# Antibody substitutions against a YorD domain-containing protein

The target is a bacteriophage SP-beta YorD domain-containing protein from Paenibacillus elgii.

Target sequence: MNIKKAILHMYPEAKPDQDFIVFDDGEGPYIAKWDVRDAQHQIVPKPSKEQLEMAYQTAVNAEKSNSPAGSPDDPLSGVKQQNAMLLMTLALKEVELKDLKKQNAGILLTLAKNNIR

Starting antibody Fv, numbered sequentially along its heavy (H:) and light (L:) chains: VH: DVQLQESGPSLVKPSQTLSLTCSVTGDSVSKGRWSWIRKFPGNRLEYMGYVKKGGKTFYNPSLKSRISITRDTSKNQYYLDLNSVTTEDTATYYCANTRYGYWGQGTLVTVSA VL: DIVLTQSPATLSVTPGNSVSLSCRASQSVYAKLHWYQQKSHESPRLLIKFVDQLLSGIPSRFSGSGSGTDFTLSINSVETEDFGMYFCQQPRKKPYTFGGGTKLEIK

The predicted pose of the binder on its target:
Amino acid sequence: MNIKKAILHMYPEAKPDQDFIVFDDGEGPYIAKWDVRDAQHQIVPKPSKEQLEMAYQTAVNAEKSNSPAGSPDDPLSGVKQQNAMLLMTLALKEVELKDLKKQNAGILLTLAKNNIR
Amino acid sequence: DVQLQESGPSLVKPSQTLSLTCSVTGDSVSKGRWSWIRKFPGNRLEYMGYVKKGGKTFYNPSLKSRISITRDTSKNQYYLDLNSVTTEDTATYYCANTRYGYWGQGTLVTVSA
Amino acid sequence: DIVLTQSPATLSVTPGNSVSLSCRASQSVYAKLHWYQQKSHESPRLLIKFVDQLLSGIPSRFSGSGSGTDFTLSINSVETEDFGMYFCQQPRKKPYTFGGGTKLEIK
Repeated sequence: MNIKKAILHMYPEAKPDQDFIVFDDGEGPYIAKWDVRDAQHQIVPKPSKEQLEMAYQTAVNAEKSNSPAGSPDDPLSGVKQQNAMLLMTLALKEVELKDLKKQNAGILLTLAKNNIR
Repeated sequence: DVQLQESGPSLVKPSQTLSLTCSVTGDSVSKGRWSWIRKFPGNRLEYMGYVKKGGKTFYNPSLKSRISITRDTSKNQYYLDLNSVTTEDTATYYCANTRYGYWGQGTLVTVSA
Repeated sequence: DIVLTQSPATLSVTPGNSVSLSCRASQSVYAKLHWYQQKSHESPRLLIKFVDQLLSGIPSRFSGSGSGTDFTLSINSVETEDFGMYFCQQPRKKPYTFGGGTKLEIK
């Protein structure tokens, strides 16, 4: 799994080596530093290994198929791909929501934030 | 608990090969990154190179034609060979795994005629 | 090669006072900078990774800051066990390099 590619799929505006550092000192890559922020300039939770894996697979699948329906010229191809990305983003936000549920109603706002890409 | 210990000669003549062994306990040299670093008189540190997973190596370009780093996973050891030494290679040599900050005690090697 | 310049070369301090040690890089290393301590007759000890991440067991009086080319190691209320050499090290670009060191000594 390419961790940098997964992060950039989740947060396309994040700057490598500035907003996060992926480092490999001989035992495989890991997130050495995390300072990625949302639109409100709050540090977003560091992705879990599972979240990174999901984002990576979505990014790889999107590159192999410019259309989830298998047709690059399908006018709905862009909408279907965007919907798949939105659904994955919602699933990742749902995992974040579960982790933050102890902190109350603000979690529902995270799902509603719609920081979909 | 990881420990690294250097061993080898403390005196080497010019033009000979300096050969050191690092013995590792508490972790496997077959994974991770295992380095050689030396400290010259006057407190200057130089990163010499490493061997990592798959036997892949990196050597400081200043030493590229003279340096070799190898390992023996069955003995859990890795090695430094430095060819054609001069008095300028006199230093304390350390083996290290810098990811976790594990260093050997260091061994002073003097290159003298 | 990325040159790391440490200043001052020697810093004399009375225990209990606070100090700051400087490390400047010849080109950006972003936040890829580590700090080591080396006491007399000992091996280097990794104190801080990635500018400000203290290793387990390192006292909280040690802290790091900076980014890009300018970095600082701070020791709040220096203790007698803190005297020795301090080195910065960059793992950003091969060959990896160390600074020339700052000697922290008793005043």

All structures and effects on binding here are computational predictions, not measurements.

## CDR-H3 and the surrounding loops

H:R99, in CDR-H3, forms a salt bridge with target D25 and lies against target D25 and Y30. How does H:R99I affect recognition of the target?

Result: Predicted recognition suffers badly, and the starting design remains the current lead. The variant cannot be placed on the target with confidence. Isoleucine is short, branched and uncharged, so it probably leaves the acidic D25 without an important partner.

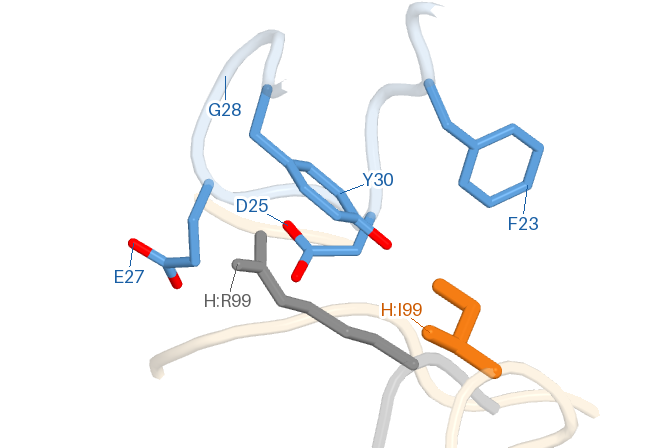
H:R99I near target D25, E27 and Y30, with the old side chain gray, the new one orange and target residues blue. Only one of the repeated predictions is pictured each time, with dashes for its possible hydrogen bonds; only those that persist from model to model count as bonds in the text.

In CDR-L2, L:F50 rests on target I21, F23 and A32, while L:Q53 hydrogen-bonds to the A32 backbone. If we swap in H:R99Y+L:F50L+L:Q53N, also replacing D25's arginine partner, does the binder hold on any differently?

Result: Yes, it is predicted to lose much of its hold, and no reliable binding arrangement emerges. Losing the arginine could be enough to explain this, so the smaller light-chain side chains cannot be judged separately.

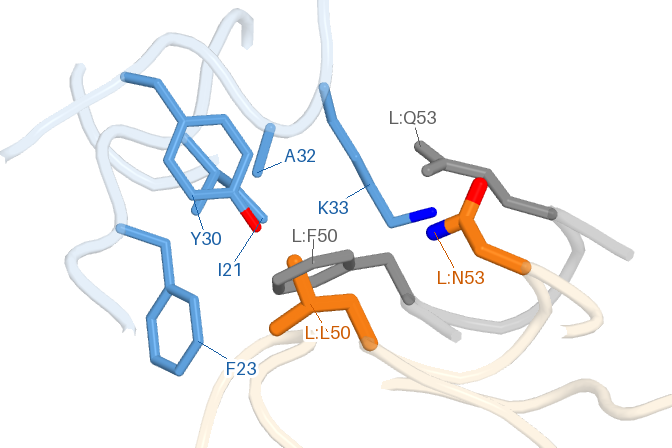
L:F50L and L:Q53N near target I21, F23, A32 and K33.

H:G55, in CDR-H2, makes no lasting contact with the target. If we introduce H:G55D, does binding go down?

Result: No, predicted binding holds about steady, and the lead is unchanged. The aspartate also stays clear of the target, probably too far away for its charge to matter.

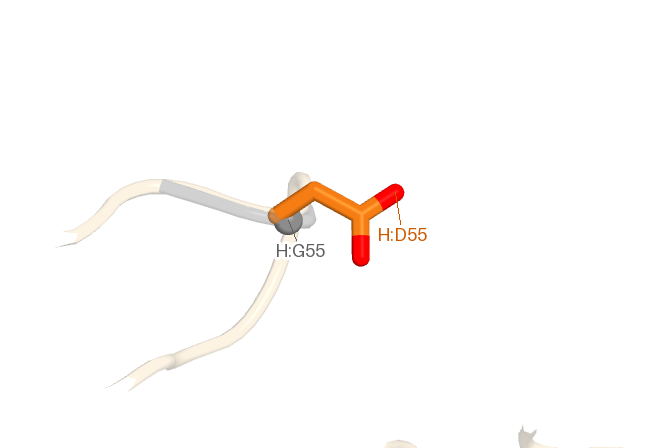
H:G55D, with no target residue close enough to be drawn.

H:G32, in CDR-H1, shares a backbone hydrogen bond with target G26, and L:A31, in CDR-L1, touches target K33. What happens to recognition with H:G32F+H:R99A+L:A31T, which also removes the arginine that pairs with D25?

Result: Computed recognition falls sharply, leaving no trustworthy model of the complex. Alanine cannot make the salt bridge, and phenylalanine may crowd the close backbone approach to G26, but the effects cannot be separated.

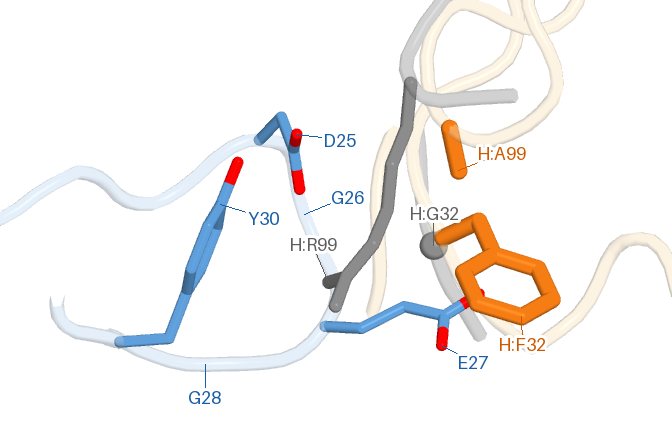
H:R99A and H:G32F, laid onto the earlier design's pose, near target D25, G26, E27 and Y30.

## The target's strands and acidic loop

L:Q53 hydrogen-bonds to the backbone of target A32, in a strand. Does L:Q53K change the binder's hold?

Result: Yes, the predicted hold weakens, and the substitution is dropped. Lysine keeps the hydrogen bond but also lies against target K33. Bringing two positive side chains together is the likely cost.

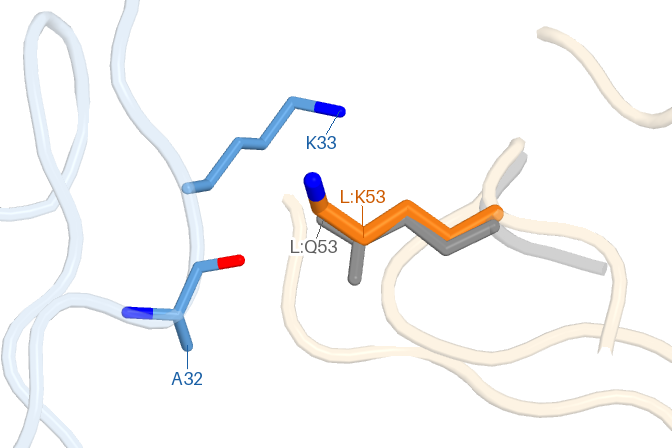
L:Q53K beside target A32 and K33.

H:Y100, in CDR-H3, lies against target E27 and hydrogen-bonds to it. Does binding drop with H:Y100Q?

Result: Yes, predicted binding drops. Although glutamine can donate hydrogen bonds, it makes no stable contact here. Tyrosine probably suits the site because its ring offers E27 a broad surface while holding a hydroxyl within reach.

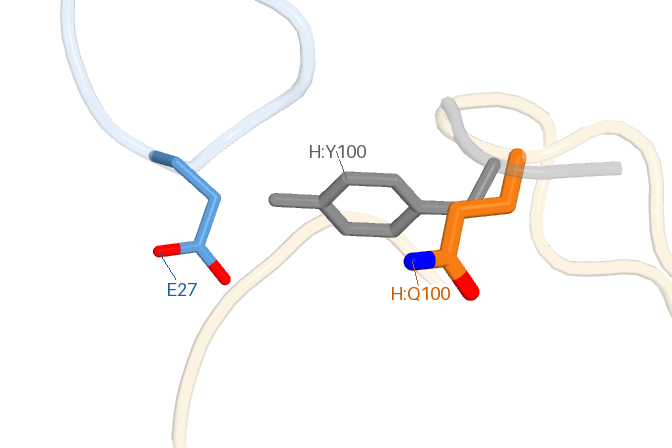
H:Y100Q beside target E27.

L:P91, in CDR-L3, sits against target F23. What does L:P91A do to recognition?

Result: Recognition is predicted to suffer. Alanine still touches F23, and H:R33 even gains a backbone hydrogen bond with target D25, so the contacts do not explain the decline. Proline may help by stiffening the loop or fitting the aromatic ring more closely.

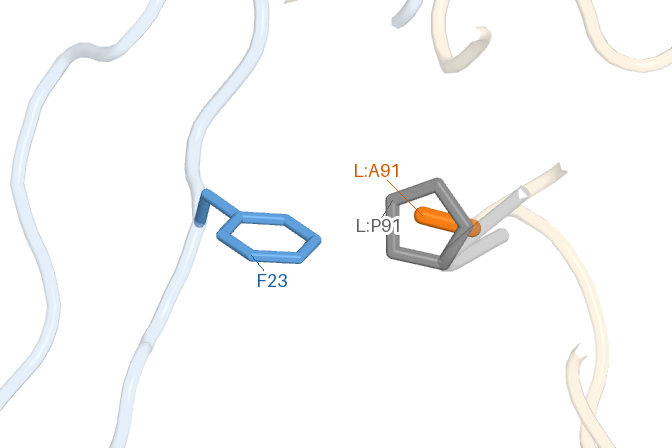
L:P91A beside target F23.

L:Y30, in CDR-L1, touches target D17 and Q18. H:Y100 engages E27, and L:F50 covers I21, F23 and A32. Does replacing all these aromatics, with H:Y100K+L:Y30S+L:F50W, alter the hold?

Result: Yes, the modelled hold loosens. Serine touches and hydrogen-bonds to D17 but leaves Q18. Tryptophan keeps the phenylalanine's contacts, reaches K33 and hydrogen-bonds to the A32 backbone. Lysine fails to engage E27 despite its opposite charge.

The heavy chain's contacts also shift: H:G32 and H:R33 lose their hydrogen bonds to target G26 and D24, H:D27 parts from the like-charged E27, and H:K52 meets G26, bonding to its backbone. Losses along this loop may outweigh the gains, though no single substitution can be blamed.

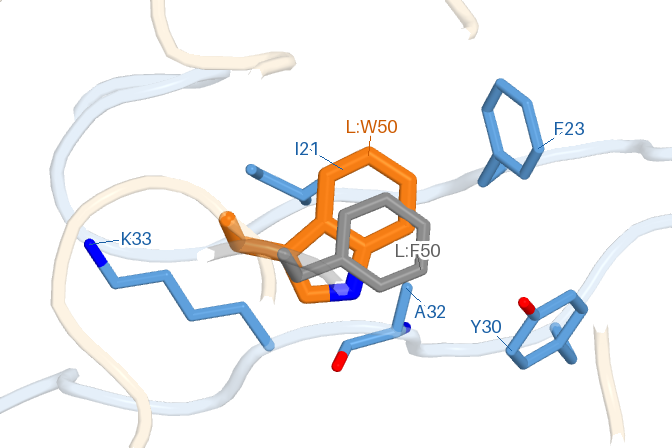
L:F50W near target I21, F23, A32 and K33.

H:K53, in CDR-H2, only grazes target G26, while L:Y30 meets D17 and Q18 and L:F50 covers I21, F23 and A32. Does H:K53H+L:Y30F+L:F50I reduce binding?

Result: Yes, predicted binding drops steeply, and the binder's placement becomes uncertain even with H:R99 intact. One plausible cause is that isoleucine cannot cover the hydrophobic strand surface as a flat ring does, although the other substitutions may contribute. The starting design is still the lead.

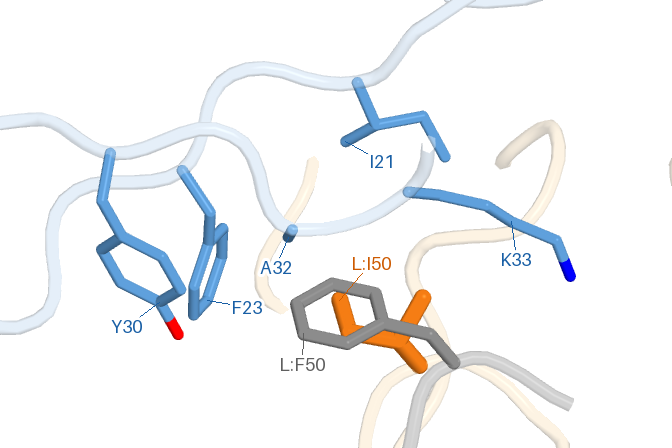
L:F50I near target I21, F23 and A32.

## CDR-L1 and CDR-H2

L:K32, in CDR-L1, makes a salt bridge with target D17 and touches I21. How does L:K32Y affect recognition?

Result: Predicted recognition improves, and this design becomes the current lead. Tyrosine hydrogen-bonds to D17 and lies against D17, I21 and F23, while L:R92, in CDR-L3, takes up a salt bridge with D17. The site borders both an acid and a hydrophobic patch, and a ring tipped with a hydroxyl appears to serve both.

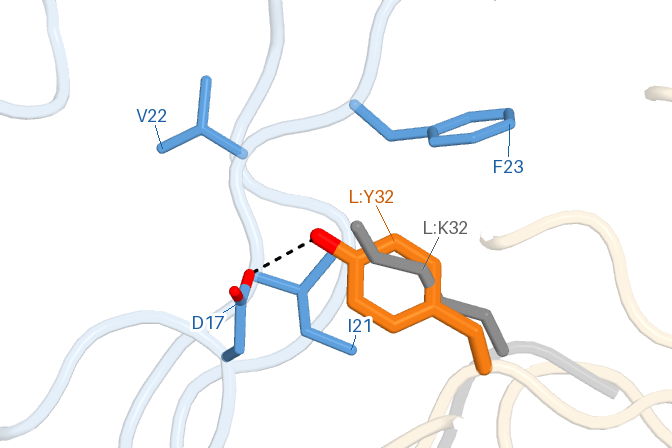
L:K32Y near target D17, I21 and F23.

H:K53 just brushes target G26. Does the binder hold on any differently with H:K53R?

Result: Not really; the predicted hold is much as before, and the substitution is not kept. Arginine makes the same glancing contact, so exchanging one long cation for another seems to matter little at this edge.

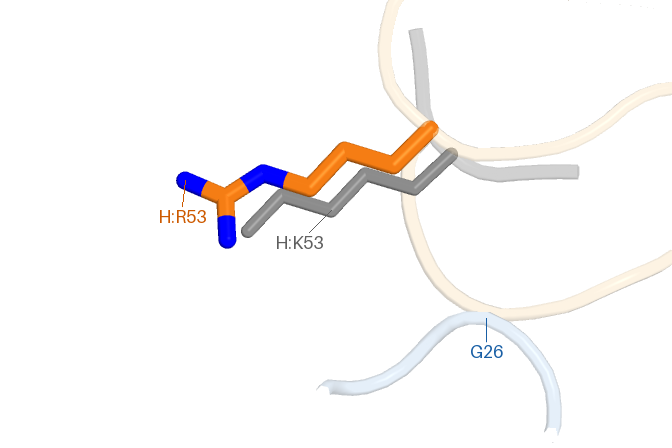
H:K53R near target G26.

H:K52 and H:F58, both in CDR-H2, have no persistent target contact, while L:A31 touches target K33. If we introduce H:K52E+H:F58Y+L:A31L, does binding go down?

Result: No, predicted binding goes up, and all three substitutions join L:K32Y in the new lead. Leucine spans target Q18 and K33, the glutamate skims G26, and the new tyrosine stays off the target. L:F50 gains a backbone hydrogen bond with K33, H:Y100 shows its hydrogen bond and packing with E27 again, and L:Y30 loses Q18. Leucine may fill space that alanine leaves empty, but the improvement belongs to the set as a whole.

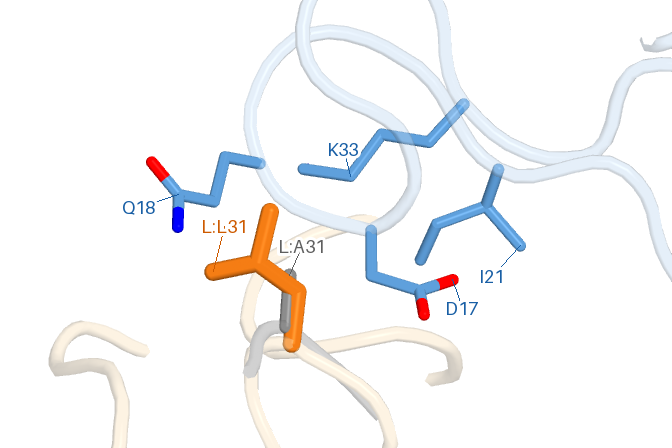
L:A31L near target D17, Q18, I21 and K33.

## Charge pairs and side-chain shape

In the current lead, H:R99 pairs with target D25 and lies against D25, E27 and Y30. L:D52, in CDR-L2, pairs with target K33, and L:R92 with D17. How does recognition respond to H:R99K+L:D52E+L:R92E?

Result: Computed recognition suffers. Lysine still touches D25, but moves its salt bridge to E27 and leaves Y30. L:E52 keeps the K33 pairing, whereas L:E92 loses D17 and only grazes F23. H:Y100 lets go of E27 and L:F50 loses its hydrogen bond to K33, while H:R33 picks up G26 and L:L31 picks up I21. The lost pairings with D25 and D17 are both plausible causes.

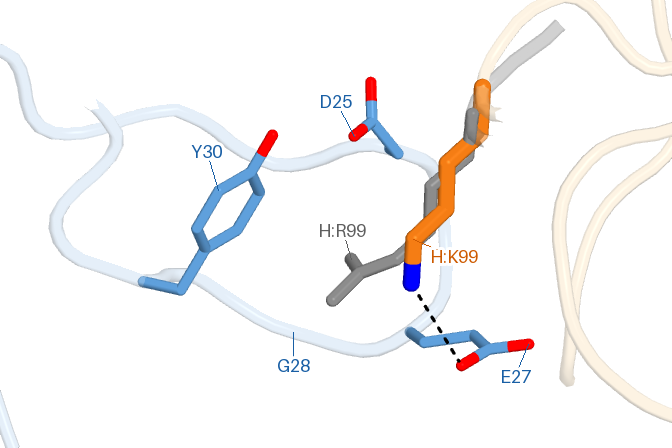
H:R99K near target D25, E27 and Y30.

L:Q53 still hydrogen-bonds to the target's A32 backbone. Does L:Q53I change the hold?

Result: Not really; the predicted hold is about the same, and the lead keeps glutamine. Isoleucine gives up the hydrogen bond and rests against K33 instead, so that bond appears replaceable. A neutral side chain being tolerated beside K33 also supports charge repulsion as the trouble with L:Q53K.

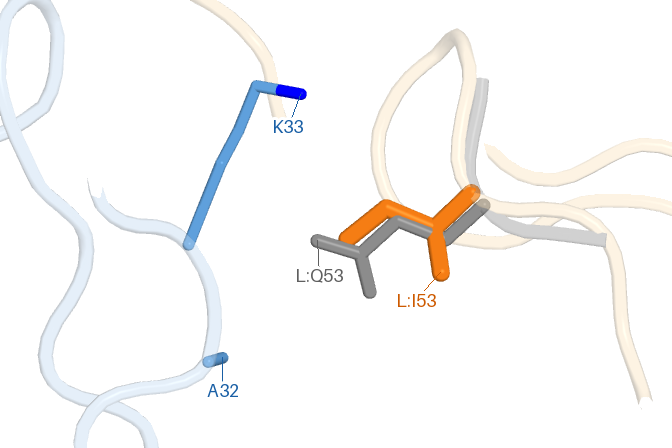
L:Q53I beside target A32 and K33.

L:Y32 hydrogen-bonds to target D17 and contacts D17, I21 and F23. Does binding fall with L:Y32K, which restores the original residue?

Result: Yes, predicted binding falls, so tyrosine stays. Lysine pairs with D17 and touches F23, but not I21. L:R92 loses its D17 salt bridge and L:F50 its K33 hydrogen bond, while L:L31 reaches I21 and H:R33 reaches G26. Tyrosine is thus preferred in both backgrounds, probably because it covers the hydrophobic patch while leaving D17 available to L:R92.

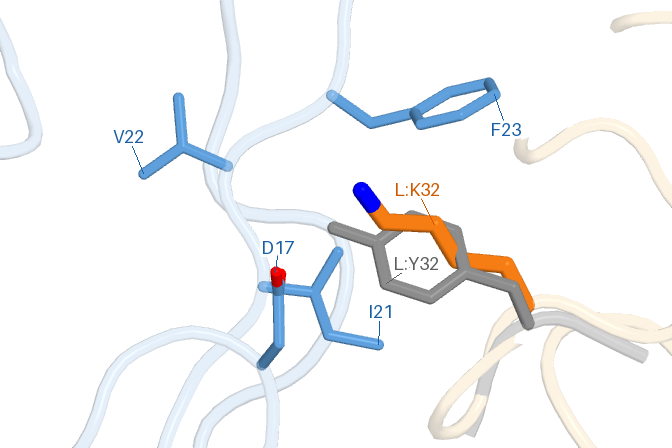
L:Y32K near target D17, I21 and F23.

L:L31 lies against target Q18 and K33. What does its isomer, introduced by L:L31I, do to recognition?

Result: Recognition is predicted to worsen. Isoleucine keeps those contacts and adds D17 and I21, while H:R99 trades packing against E27 for a salt bridge with it. The contacts offer no clear explanation. Branching next to the backbone may fit this loop less comfortably, and touching more residues need not mean fitting better.

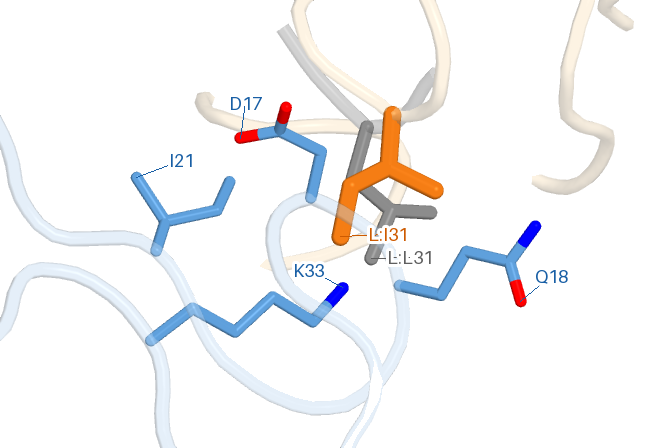
L:L31I near target D17, Q18, I21 and K33.

H:R33, in CDR-H1, hydrogen-bonds to the backbone of target D24 and touches D25. H:R99 pairs with D25, and L:L31 meets Q18 and K33. Does the hold change with H:R33E+H:R99Q+L:L31I?

Result: Yes, the predicted hold is far weaker, with no dependable placement on the target. L:L31I alone costs less, which points to the heavy-chain changes. Removing both arginines and adding an acid probably makes this surface a poor match for D24, D25 and E27.

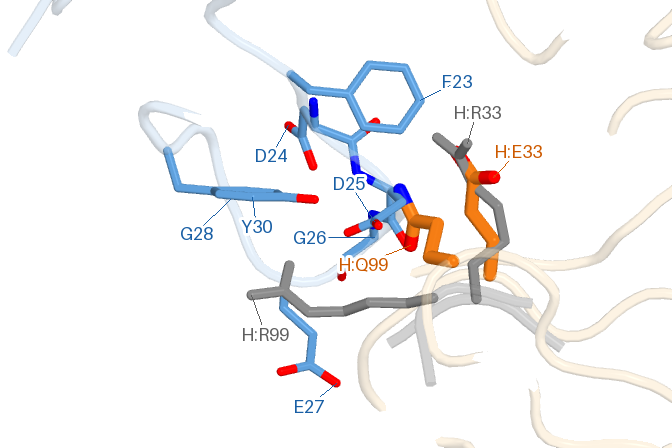
H:R99Q and H:R33E, laid onto the earlier design's pose, near target D24, D25 and E27.

H:R99 and H:Y100 engage target D25, E27 and Y30 between them. L:F50 covers I21, F23 and A32 and makes a backbone hydrogen bond with K33. Does H:R99N+H:Y100R+L:F50P lower binding?

Result: Yes, predicted binding drops heavily, and no convincing complex emerges. An arginine one position along does not rescue this combination. Proline also removes both an aromatic ring and a backbone NH, so several losses probably add up.

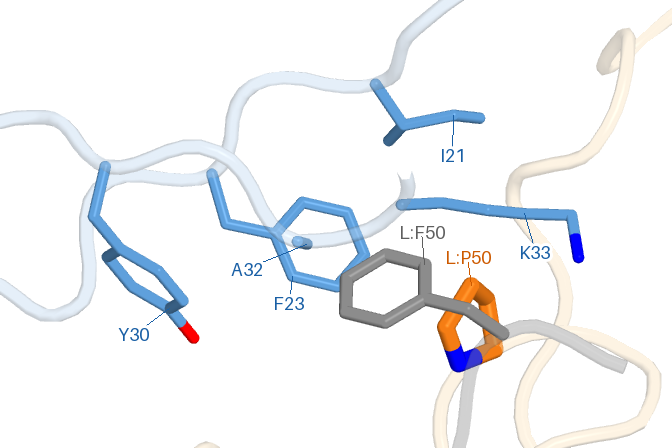
L:F50P near target I21, F23, A32 and K33.

## The whole interface

The best design overall carries H:K52E+H:F58Y+L:A31L+L:K32Y. It is predicted to bind far better than the starting design, and its interface is modelled with confidence.

Final sequence: VH: DVQLQESGPSLVKPSQTLSLTCSVTGDSVSKGRWSWIRKFPGNRLEYMGYVEKGGKTYYNPSLKSRISITRDTSKNQYYLDLNSVTTEDTATYYCANTRYGYWGQGTLVTVSA VL: DIVLTQSPATLSVTPGNSVSLSCRASQSVYLYLHWYQQKSHESPRLLIKFVDQLLSGIPSRFSGSGSGTDFTLSINSVETEDFGMYFCQQPRKKPYTFGGGTKLEIK

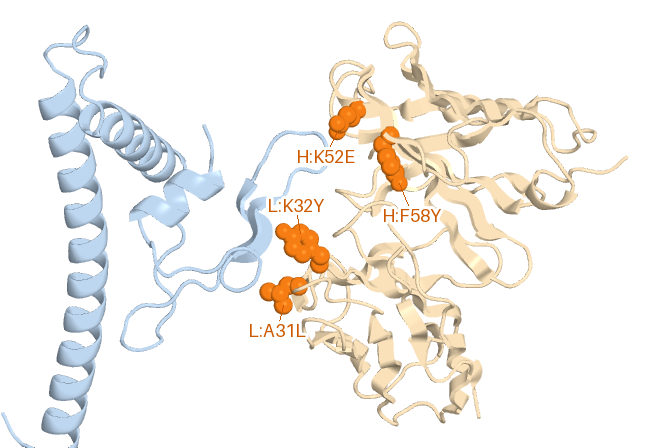
The final complex, with the target pale blue, the binder pale orange and side chains that differ from the start shown as orange spheres.

Against the target's acidic D24–E27 loop, the predictions favor arginine at H:99 to pair with D25 and tyrosine at H:100 to engage E27. Every design that replaces either fares worse. H:G32 and H:R33 bond to this loop's backbone and L:K49 supplies another salt bridge to D25, though none is tested alone.

Against the strand surface around I21 and F23, the predictions favor rings. Tyrosine at L:32 has the clearest support, bridging that patch and D17 while L:R92 supplies the positive charge. Proline is preferred to alanine at L:91. Phenylalanine is the prudent choice at L:50, although it is only ever replaced in combination.

Near K33, the predictions favor leucine over isoleucine at L:31 and a neutral residue at L:53, with an acid at L:52 providing the salt bridge. H:53 and H:55 tolerate the single substitutions tried without gaining from them. The changes to avoid are stripping positive charge from opposite the acidic loop, placing lysine next to K33, and giving up the rings that meet I21, F23 and E27.